# Minibinder substitutions against the bacterial ferric uptake regulation protein

Target, ferric uptake regulation protein: MDRLAIMLDKLKARQCRITPQRMAILKELASSTAHPTVETVYEKVKANFPTTSRATVYKTINLLKELNEILELGFADSGNRYDGNKPYPHPHLICTQCKKIIDPDLQSLTDMTRELTEETGFKIINHRLDFFGICPECQRAI

Starting binder: SPVLEVRVEIEVEPGASEEEKERLERMLQAALQAVARSNNPNFYSDIKPLVKRLIAAFKKLRRN

The predicted pose of the binder on its target:
Amino acid sequence: MDRLAIMLDKLKARQCRITPQRMAILKELASSTAHPTVETVYEKVKANFPTTSRATVYKTINLLKELNEILELGFADSGNRYDGNKPYPHPHLICTQCKKIIDPDLQSLTDMTRELTEETGFKIINHRLDFFGICPECQRAI
Amino acid sequence: SPVLEVRVEIEVEPGASEEEKERLERMLQAALQAVARSNNPNFYSDIKPLVKRLIAAFKKLRRN
């Protein structure tokens, strides 16, 4: 499924202007699997579009949040991270040393929400499941 | 083990009891934390057995 095409279709349906800078922001958010911050997206886009502002990045992210086309990951004492590549709830493995975020296999968790709903009667509409530890690369440095 | 902490948050539709939601979150958090602290060294790289154990633990708690 083409994530960029979906984002563009929904933004066009909202009559949002797609400037060259916004297109570059959307491309980065649609393709990145690194869970970037606003600053990371801004720095990458600014490299080829020097007039890009952080405000344009924030505004584009907020539009995508309203459209449910981006996942926002909040951490208590750090900046938000974003996932436009997989904009749905999924588990995250977070390295406490290098701060890398890794996506584990999602197929096993697609069924978890259904099974929990069936067992409890709750209508679960969203979830957050984070595992904090030390990634293999940081383990090798110990 | 490489897993130090597990955090669970859920969001349910309006009208559900906040007390029951918080109880569910606490049960899921406790079950996940217990499994994460097991002696299984591959926990970090294979999450499927963890999910299956979590669901089984939750079913056992629900029946009581």
């Amino acid at each position: 499924m083409d994530r960029l095409a979906i984002m563009l279709d929904k933004l066009k349906a909202r009559q949002c202007r797609i400037t060259p800078q916004r297109m570059a922001i959307l491309k980065e958010l649609a393709s990145s699997t690194a869970h970037p911050t606003v600053e990371t997206v801004y720095e990458k886009v600014k490299a080829n579009f020097p007039t890009t502002s952080r405000a344009t990045v924030y505004k584009t992210i907020n539009l995508l949040k309203e459209l449910n086309e981006i996942l926002e990951l909040g951490f208590a004492d750090s900046g938000n991270r974003y996932d436009g590549n997989k904009p749905y709830p999924h588990p995250h493995l977070i390295c406490t040393q290098c701060k890398k975020i890794i996506d584990p296999d999602l197929q096993s968790l697609t069924d978890m929400t259904r099974e929990l709903t069936e067992e409890t009667g709750f209508k679960i509409i969203n979830h957050r499941l984070d595992f904090f530890g030390i990634c293999p690369e940081c383990q090798r440095a110990i | 083990s490489p897993v130090l902490e597990v955090r669970v948050e859920i969001e349910v539709e309006p009208g559900a009891s906040e007390e029951e939601k918080e109880r569910l979150e606490r049960m899921l958090q406790a079950a996940l934390q217990a499994v994460a602290r097991s002696n299984n060294p591959n926990f970090y790289s294979d999450i499927k057995p963890l999910v299956k154990r979590l669901i089984a633990a939750f079913k056992k708690l629900r029946r009581n």

The site combined a target strand, running from Ile125 to Gly133, with a neighbouring helix bearing Leu109, Met112 and Leu116 and a loop containing Thr120 and Phe122. The binder's first strand paired with the target strand through backbone hydrogen bonds, while its two helices met the nearby side chains. Below, residues numbered up to 64 belong to the binder, and all higher numbers belong to the target.

Every structure and outcome here came from prediction, and nothing was measured in a lab. Each candidate was built on and compared with the reference, the best design up to that point.

## Val51 to Phe

Changing Val51 to Phe in the binder's second helix left predicted binding about level. Valine had touched the target's Met112, and the larger ring reached Leu109 as well. Phe43 also gained Leu93 and Ile47 gained Leu106, but the extra hydrophobic contact brought no clear benefit, and the starting design remained the reference.

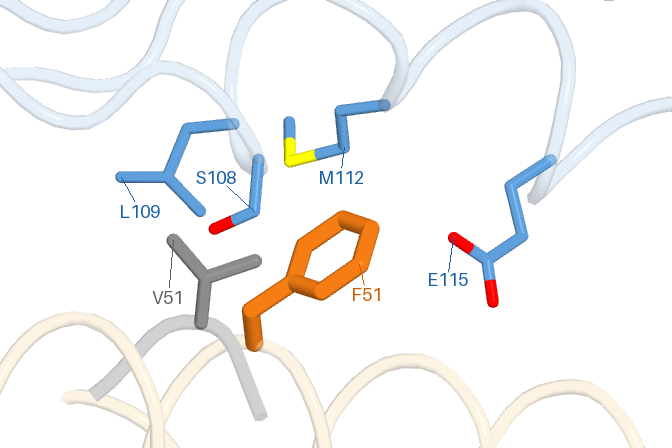
Val51 to Phe near Ser108, Leu109, Met112 and Glu115, with the old side chain gray, the new one orange and target residues blue. Throughout, dashed lines are the polar contacts of just the one model drawn; the text follows the consensus of the predictions, so the two can differ.

## Glu5 to Ala

Glu5 to Ala, in the binder's strand, was predicted to improve binding greatly. Alanine kept the backbone hydrogen bond to the target's Phe132 but lost the side-chain contact with it. Elsewhere, Arg7 formed a salt bridge with Asp130, Val8 met Leu129 and Leu24 met Leu116. Removing a long, charged side chain from beside an aromatic ring may have let the strands settle together. This candidate became the reference.

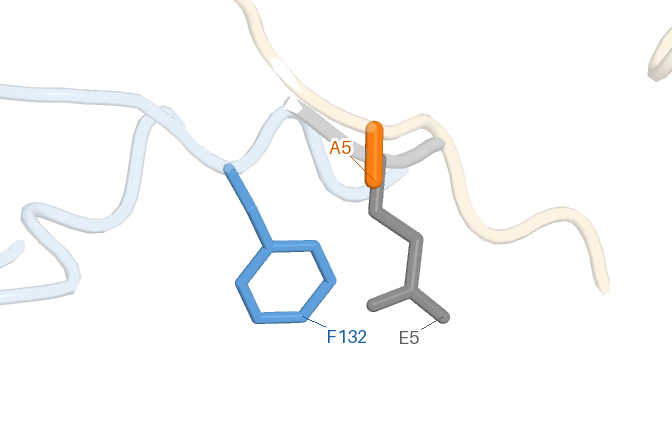
Glu5 to Ala beside the target's Phe132.

## Val8 to Leu

With Val8 changed to Leu, predicted affinity fell sharply. Valine had rested against the target's Leu129, whereas the leucine variant could not be placed reliably. Valine favors strands and takes less room, so leucine may have disturbed the pairing. Val8 stayed.

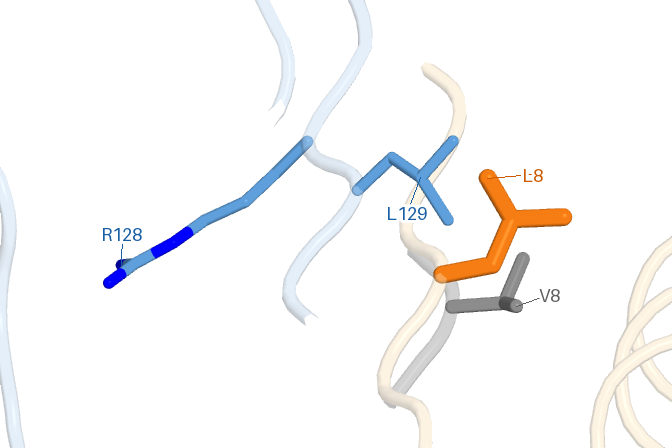
Val8 to Leu near the target's Arg128 and Leu129.

## Pro2 to Gly, Leu4 to Arg and Ile47 to Phe

The combination of Pro2 to Gly, Leu4 to Arg and Ile47 to Phe came out far behind in the prediction. In the reference, Pro2 and Leu4 made backbone hydrogen bonds to the target's Ile134 and Phe132, Leu4 touched Gly133, and Ile47 touched Leu109 from the second helix. The candidate had no dependable binding arrangement, and no single substitution could be blamed. All were dropped.

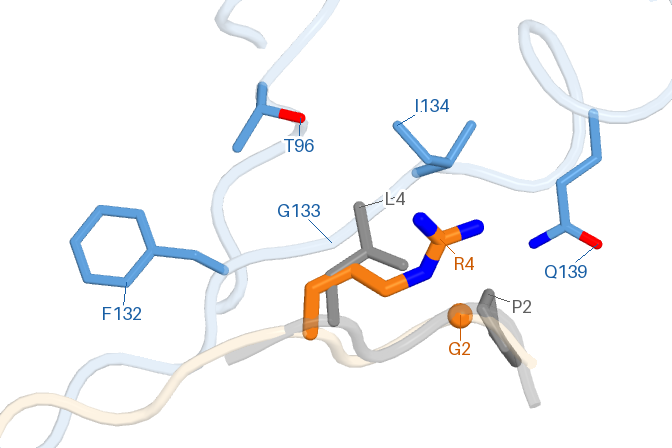
Leu4 to Arg and Pro2 to Gly near the target's Phe132, Gly133 and Ile134.

## Val51 to Phe on the Ala5 reference

Val51 to Phe, now alongside Ala5, was predicted to weaken binding severely. Valine had contacted the target's Met112, but with phenylalanine the binder's position became uncertain. A ring tolerated in the starting design may not have fitted the interface as it lay with Ala5. The reference kept valine.

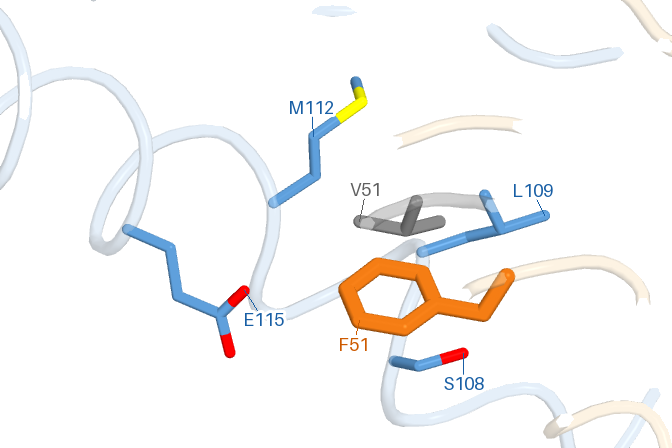
Val51 to Phe, with the variant laid onto the earlier design's pose, near the target's Leu109 and Met112.

## Val3 to Ile, Leu4 to Arg and Tyr44 to Trp

Together, Val3 to Ile, Leu4 to Arg and Tyr44 to Trp were predicted to strengthen binding. Near the binder's N terminus, Ile3 kept valine's contact with the target's Phe131, and Arg4 kept the backbone bond to Phe132 while losing Gly133. In the second helix, Tyr44 had touched Leu106. Tryptophan spread across Leu93, Leu106, Leu109 and Phe131, and made a backbone hydrogen bond to Ser108.

Ile10 gained Leu116, Glu9 met Arg128 and Arg7 bonded to the backbone of Gly74. Leu24 lost Leu116, Leu28 lost Met112, and Glu11 lost a hydrogen bond to Asn126. A broad indole on a hydrophobic patch was a plausible source of the gain, although it was never tested alone. All three substitutions entered the reference.

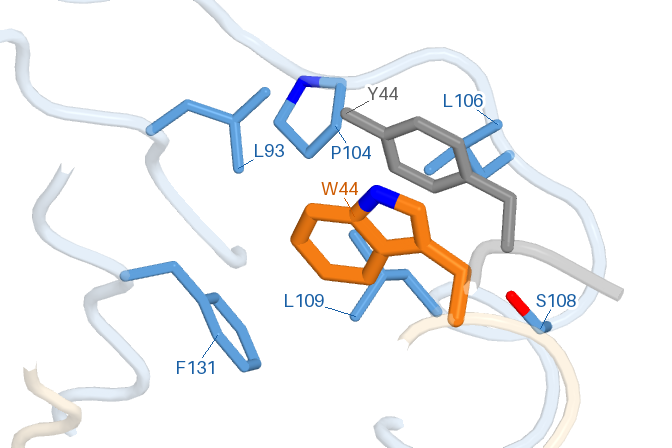
Tyr44 to Trp among the target's Leu93, Leu106, Leu109 and Phe131.

## Glu11 to Leu

Replacing Glu11 with Leu in the strand caused a large drop in predicted affinity. Leucine kept both the backbone bonds and the side-chain contacts with the target's Ile125 and Asn126. Farther away, Ile10 lost Leu116, Lys48 lost Asp111 and Ile55 lost Thr120. A polar side chain may suit the spot beside Asn126, though the local contacts did not explain the drop. Glu11 was retained.

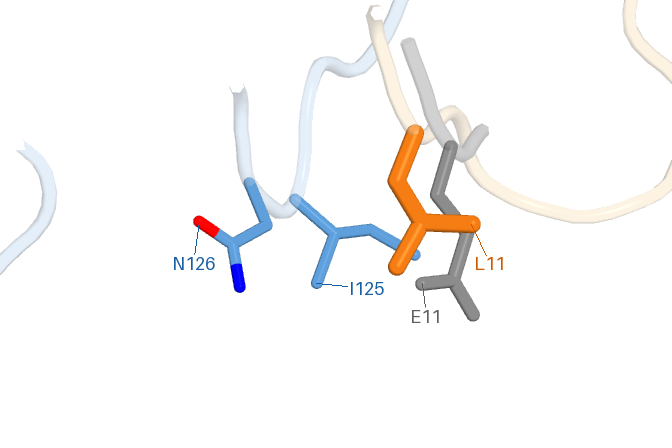
Glu11 to Leu beside the target's Ile125 and Asn126.

## Glu13 to Trp

Glu13 to Trp, in the loop after the strand, was predicted to impair binding badly. Glutamate had bonded to the backbone of the target's Lys123 and lain against that residue. No trustworthy complex emerged with tryptophan, perhaps because a bulky, neutral ring was a poor neighbour for the lysine. The reference was unchanged.

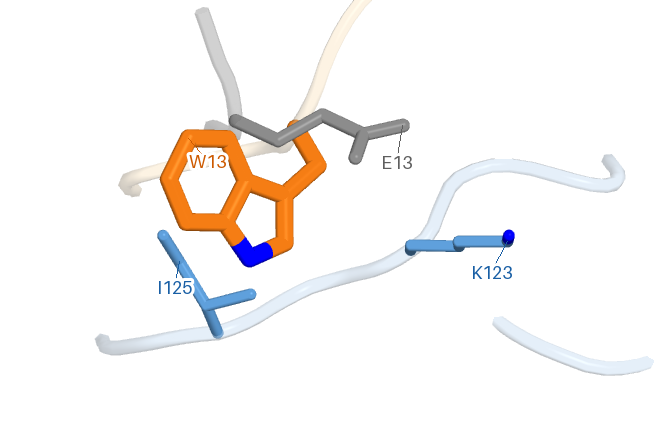
Glu13 to Trp near the target's Lys123 and Ile125.

## Arg4 to Leu, Glu11 to Ile and Leu28 to Phe

A candidate carrying Arg4 to Leu, Glu11 to Ile and Leu28 to Phe finished far behind in the prediction. Arg4 had paired with the target's Phe132 and Glu11 with Ile125 and Asn126, while Leu28 in the first helix only grazed Leu116. The variant's placement was unreliable. A hydrophobic residue at position 11 had already fared poorly, but its share here could not be separated, and nothing was kept.

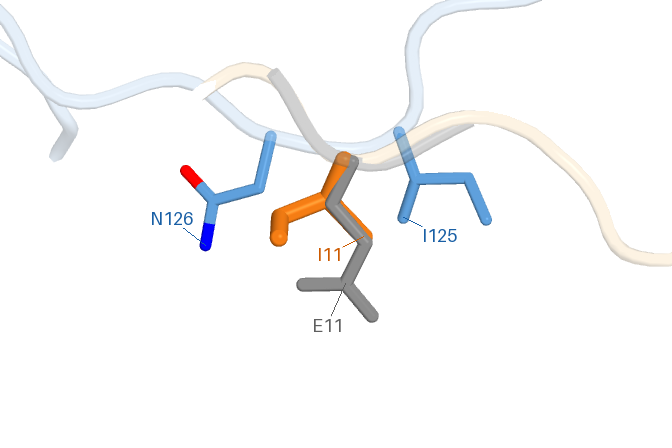
Glu11 to Ile beside the target's Ile125 and Asn126.

## Glu13 to Asp

Shortening Glu13 to Asp lowered predicted affinity steeply. Aspartate preserved the charge and the backbone bond to the target's Lys123, but no longer lay against it. Ile10 lost Leu116, Lys21 lost Phe122 and Leu24 lost Thr120, although Glu11 regained its bond to Asn126. Taken with the tryptophan result, this suggested that glutamate's reach and flexibility mattered, so it stayed.

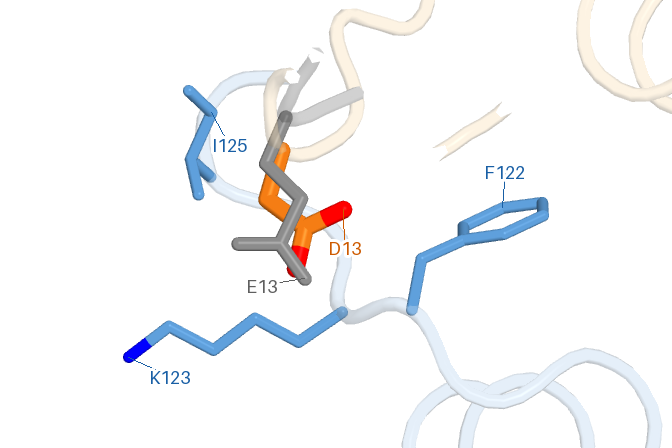
Glu13 to Asp, with the old binder laid onto the new pose, near the target's Phe122, Lys123 and Ile125.

## Arg62 to Asn

Arg62 to Asn, at the end of the second helix, was predicted to weaken binding greatly. Arginine had hydrogen-bonded to the backbone of the target's Thr120 and leaned on Phe122. Asparagine merely brushed Thr120, and Ala16 also lost Phe122. The shorter side chain probably could not span the gap to this loop. Arg62 remained.

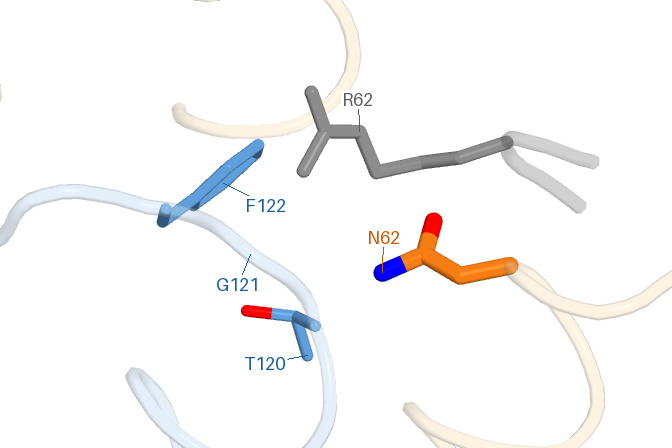
Arg62 to Asn near the target's Thr120, Gly121 and Phe122.

## Ile47 to Tyr

Predicted binding was heavily impaired by Ile47 to Tyr. Isoleucine had sat against the target's Met112 and Phe131, whereas tyrosine touched Ser108 instead. Its neighbour Lys48 lost Ser108 and Asp111. The space seemed to suit a compact aliphatic group better than a ring, consistent with the earlier combination containing Phe47. The substitution was discarded.

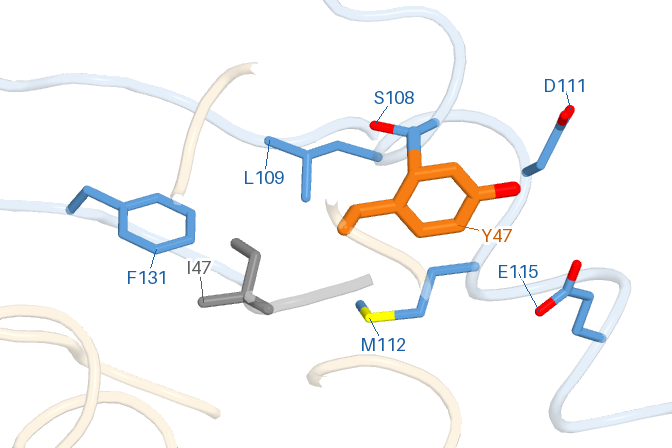
Ile47 to Tyr near the target's Ser108, Met112 and Phe131.

## Ala5 to Glu, Pro49 to Ile and Leu61 to Ile

Ala5 to Glu, Pro49 to Ile and Leu61 to Ile jointly came out far behind in the prediction. Glu5 bonded to and touched the target's Phe132, as Ala5 did in this reference. Positions 49 and 61, in the second helix, made no consistent target contact before or after. Arg7, however, lost its bond to Gly74 and its packing against Asp130. That fitted the earlier preference for Ala5, though the helix substitutions could also have contributed. None was carried forward.

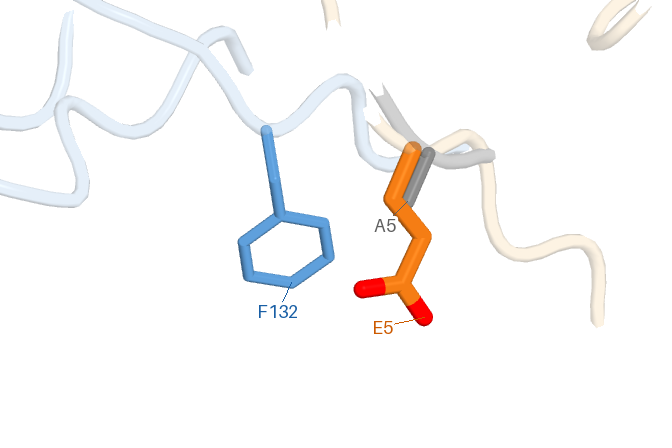
Ala5 to Glu beside the target's Phe132.

## Val51 to Leu

Val51 to Leu brought a large fall in predicted affinity. The side chain traded the target's Met112 for Leu109, while Trp44 lost Leu109 and Ile10 lost Leu116. Leucine may have shifted the helix and drawn the tryptophan off part of its patch. Valine stayed in the reference.

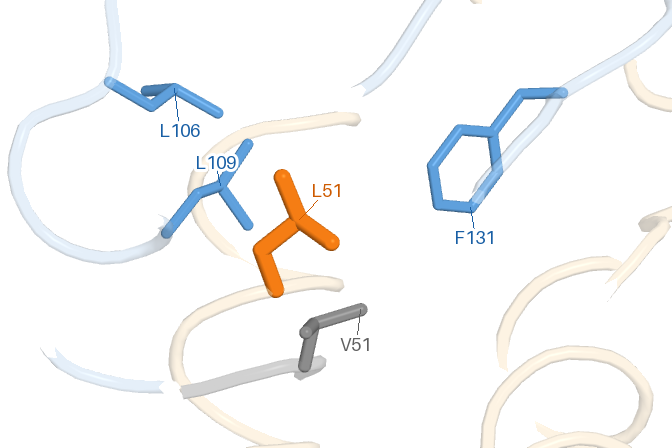
Val51 to Leu, with the old binder laid onto the new pose, near the target's Leu106, Leu109 and Phe131.

## Val51 to Phe on the Trp44 reference

Val51 to Phe, in the design containing Ile3, Arg4, Ala5 and Trp44, was predicted to improve binding. The ring kept valine's contact with the target's Met112 and added Leu116, although Ile55 lost Glu115 and Lys59 lost its hold on Glu119 and Thr120. In the starting design, the same ring had reached Leu109 instead. Its value apparently depended on how the surrounding residues positioned the helix. This candidate became the reference.

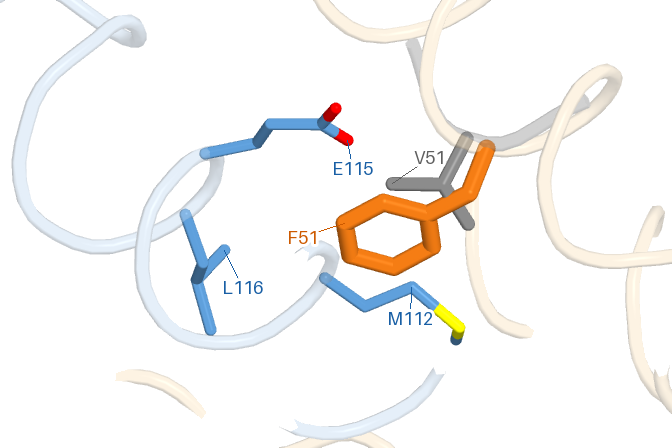
Val51 to Phe near the target's Met112, Glu115 and Leu116.

## Glu9 to Lys, Leu24 to Val and Lys59 to Phe

Combining Glu9 to Lys, Leu24 to Val and Lys59 to Phe was predicted to weaken binding markedly. Lys9 kept the strand contacts with the target's Arg128 but put a positive charge beside it. In the first helix, Val24 lost leucine's contacts with Thr120 and Phe122. Phe59 reached both from the second helix, where lysine had only skimmed Glu119. Ile10 lost Leu116 and Ile124. Charge repulsion and lost packing were both plausible causes, and the set was rejected.

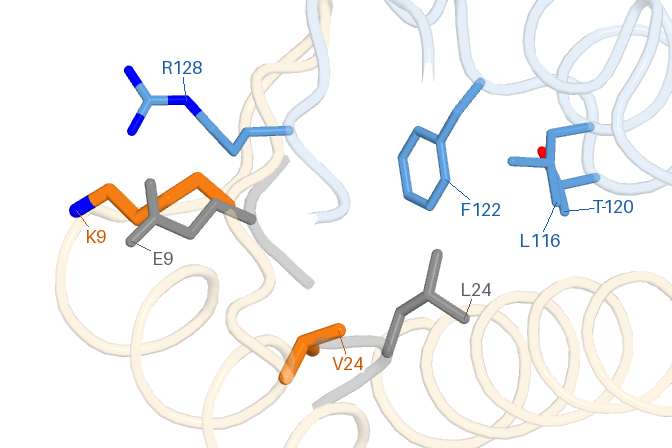
Glu9 to Lys and Leu24 to Val near the target's Leu116, Thr120, Phe122 and Arg128.

## Arg4 to Asn

With Arg4 changed to Asn, the design fell far behind in the prediction. The backbone bond to the target's Phe132 survived, but Ile10 lost Leu116, Leu24 lost Thr120 and Trp44 lost Leu93. Local contacts offered no explanation, though asparagine favors strands less than either arginine or the original leucine. Arg4 was kept.

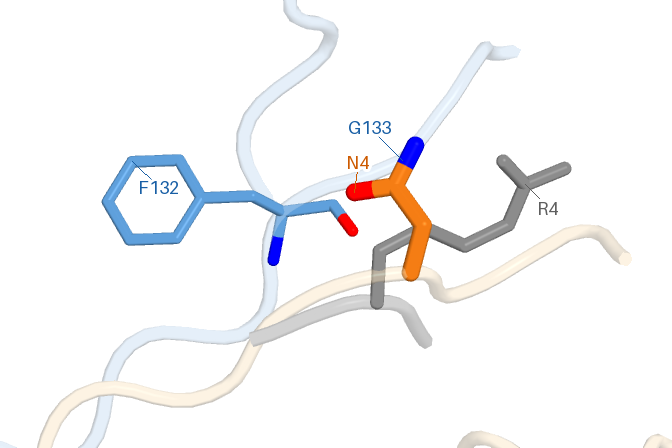
Arg4 to Asn near the target's Phe132 and Gly133.

## The final design

The best design carried Ile3, Arg4, Ala5, Trp44 and Phe51. It came out far ahead of the start in the prediction, with a confidently modelled interface.

Final binder: SPIRAVRVEIEVEPGASEEEKERLERMLQAALQAVARSNNPNFWSDIKPLFKRLIAAFKKLRRN

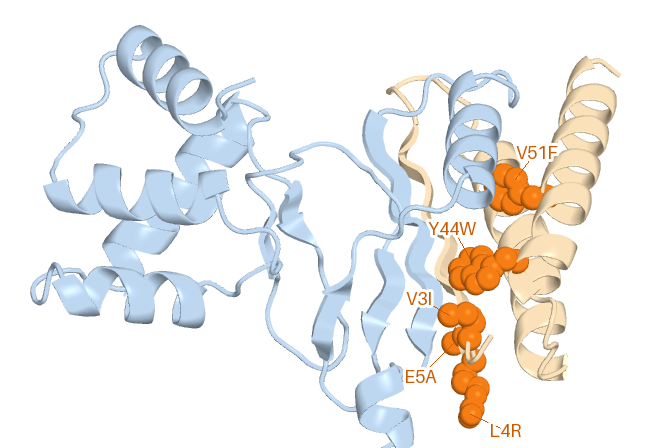
The whole final complex, with the target pale blue, the binder pale orange and side chains that differ from the start as orange spheres.

## What this target wants from a binder

The predictions favored a binder strand paired with the target's backbone from Lys123 to Phe132. Along it, they preferred a small Ala5 beside Phe132, a compact Val8 and glutamates at positions 11 and 13. Arg4 did better than asparagine, and Arg7 supplied a salt bridge to Asp130.

On the hydrophobic surface, they favored Trp44 across Leu93, Leu106, Leu109 and Phe131, with an aliphatic Ile47 against Met112 and Phe131. Phe51 helped only once Ile3, Arg4 and Trp44 were present, when it reached Met112 and Leu116. The target's Thr120 and Phe122 loop was held by Leu24 and the long, hydrogen-bonding Arg62.

The predictions argued against leucine at positions 8, 11 and 51, tyrosine at 47, tryptophan or aspartate at 13, and a shortened side chain at 62. Preserved backbone bonds were not enough on their own. Many candidates that fell behind kept them while losing the contact between the binder's Ile10 and the target's Leu116, making that contact a useful sign of a well-seated binder, although position 10 itself was never varied.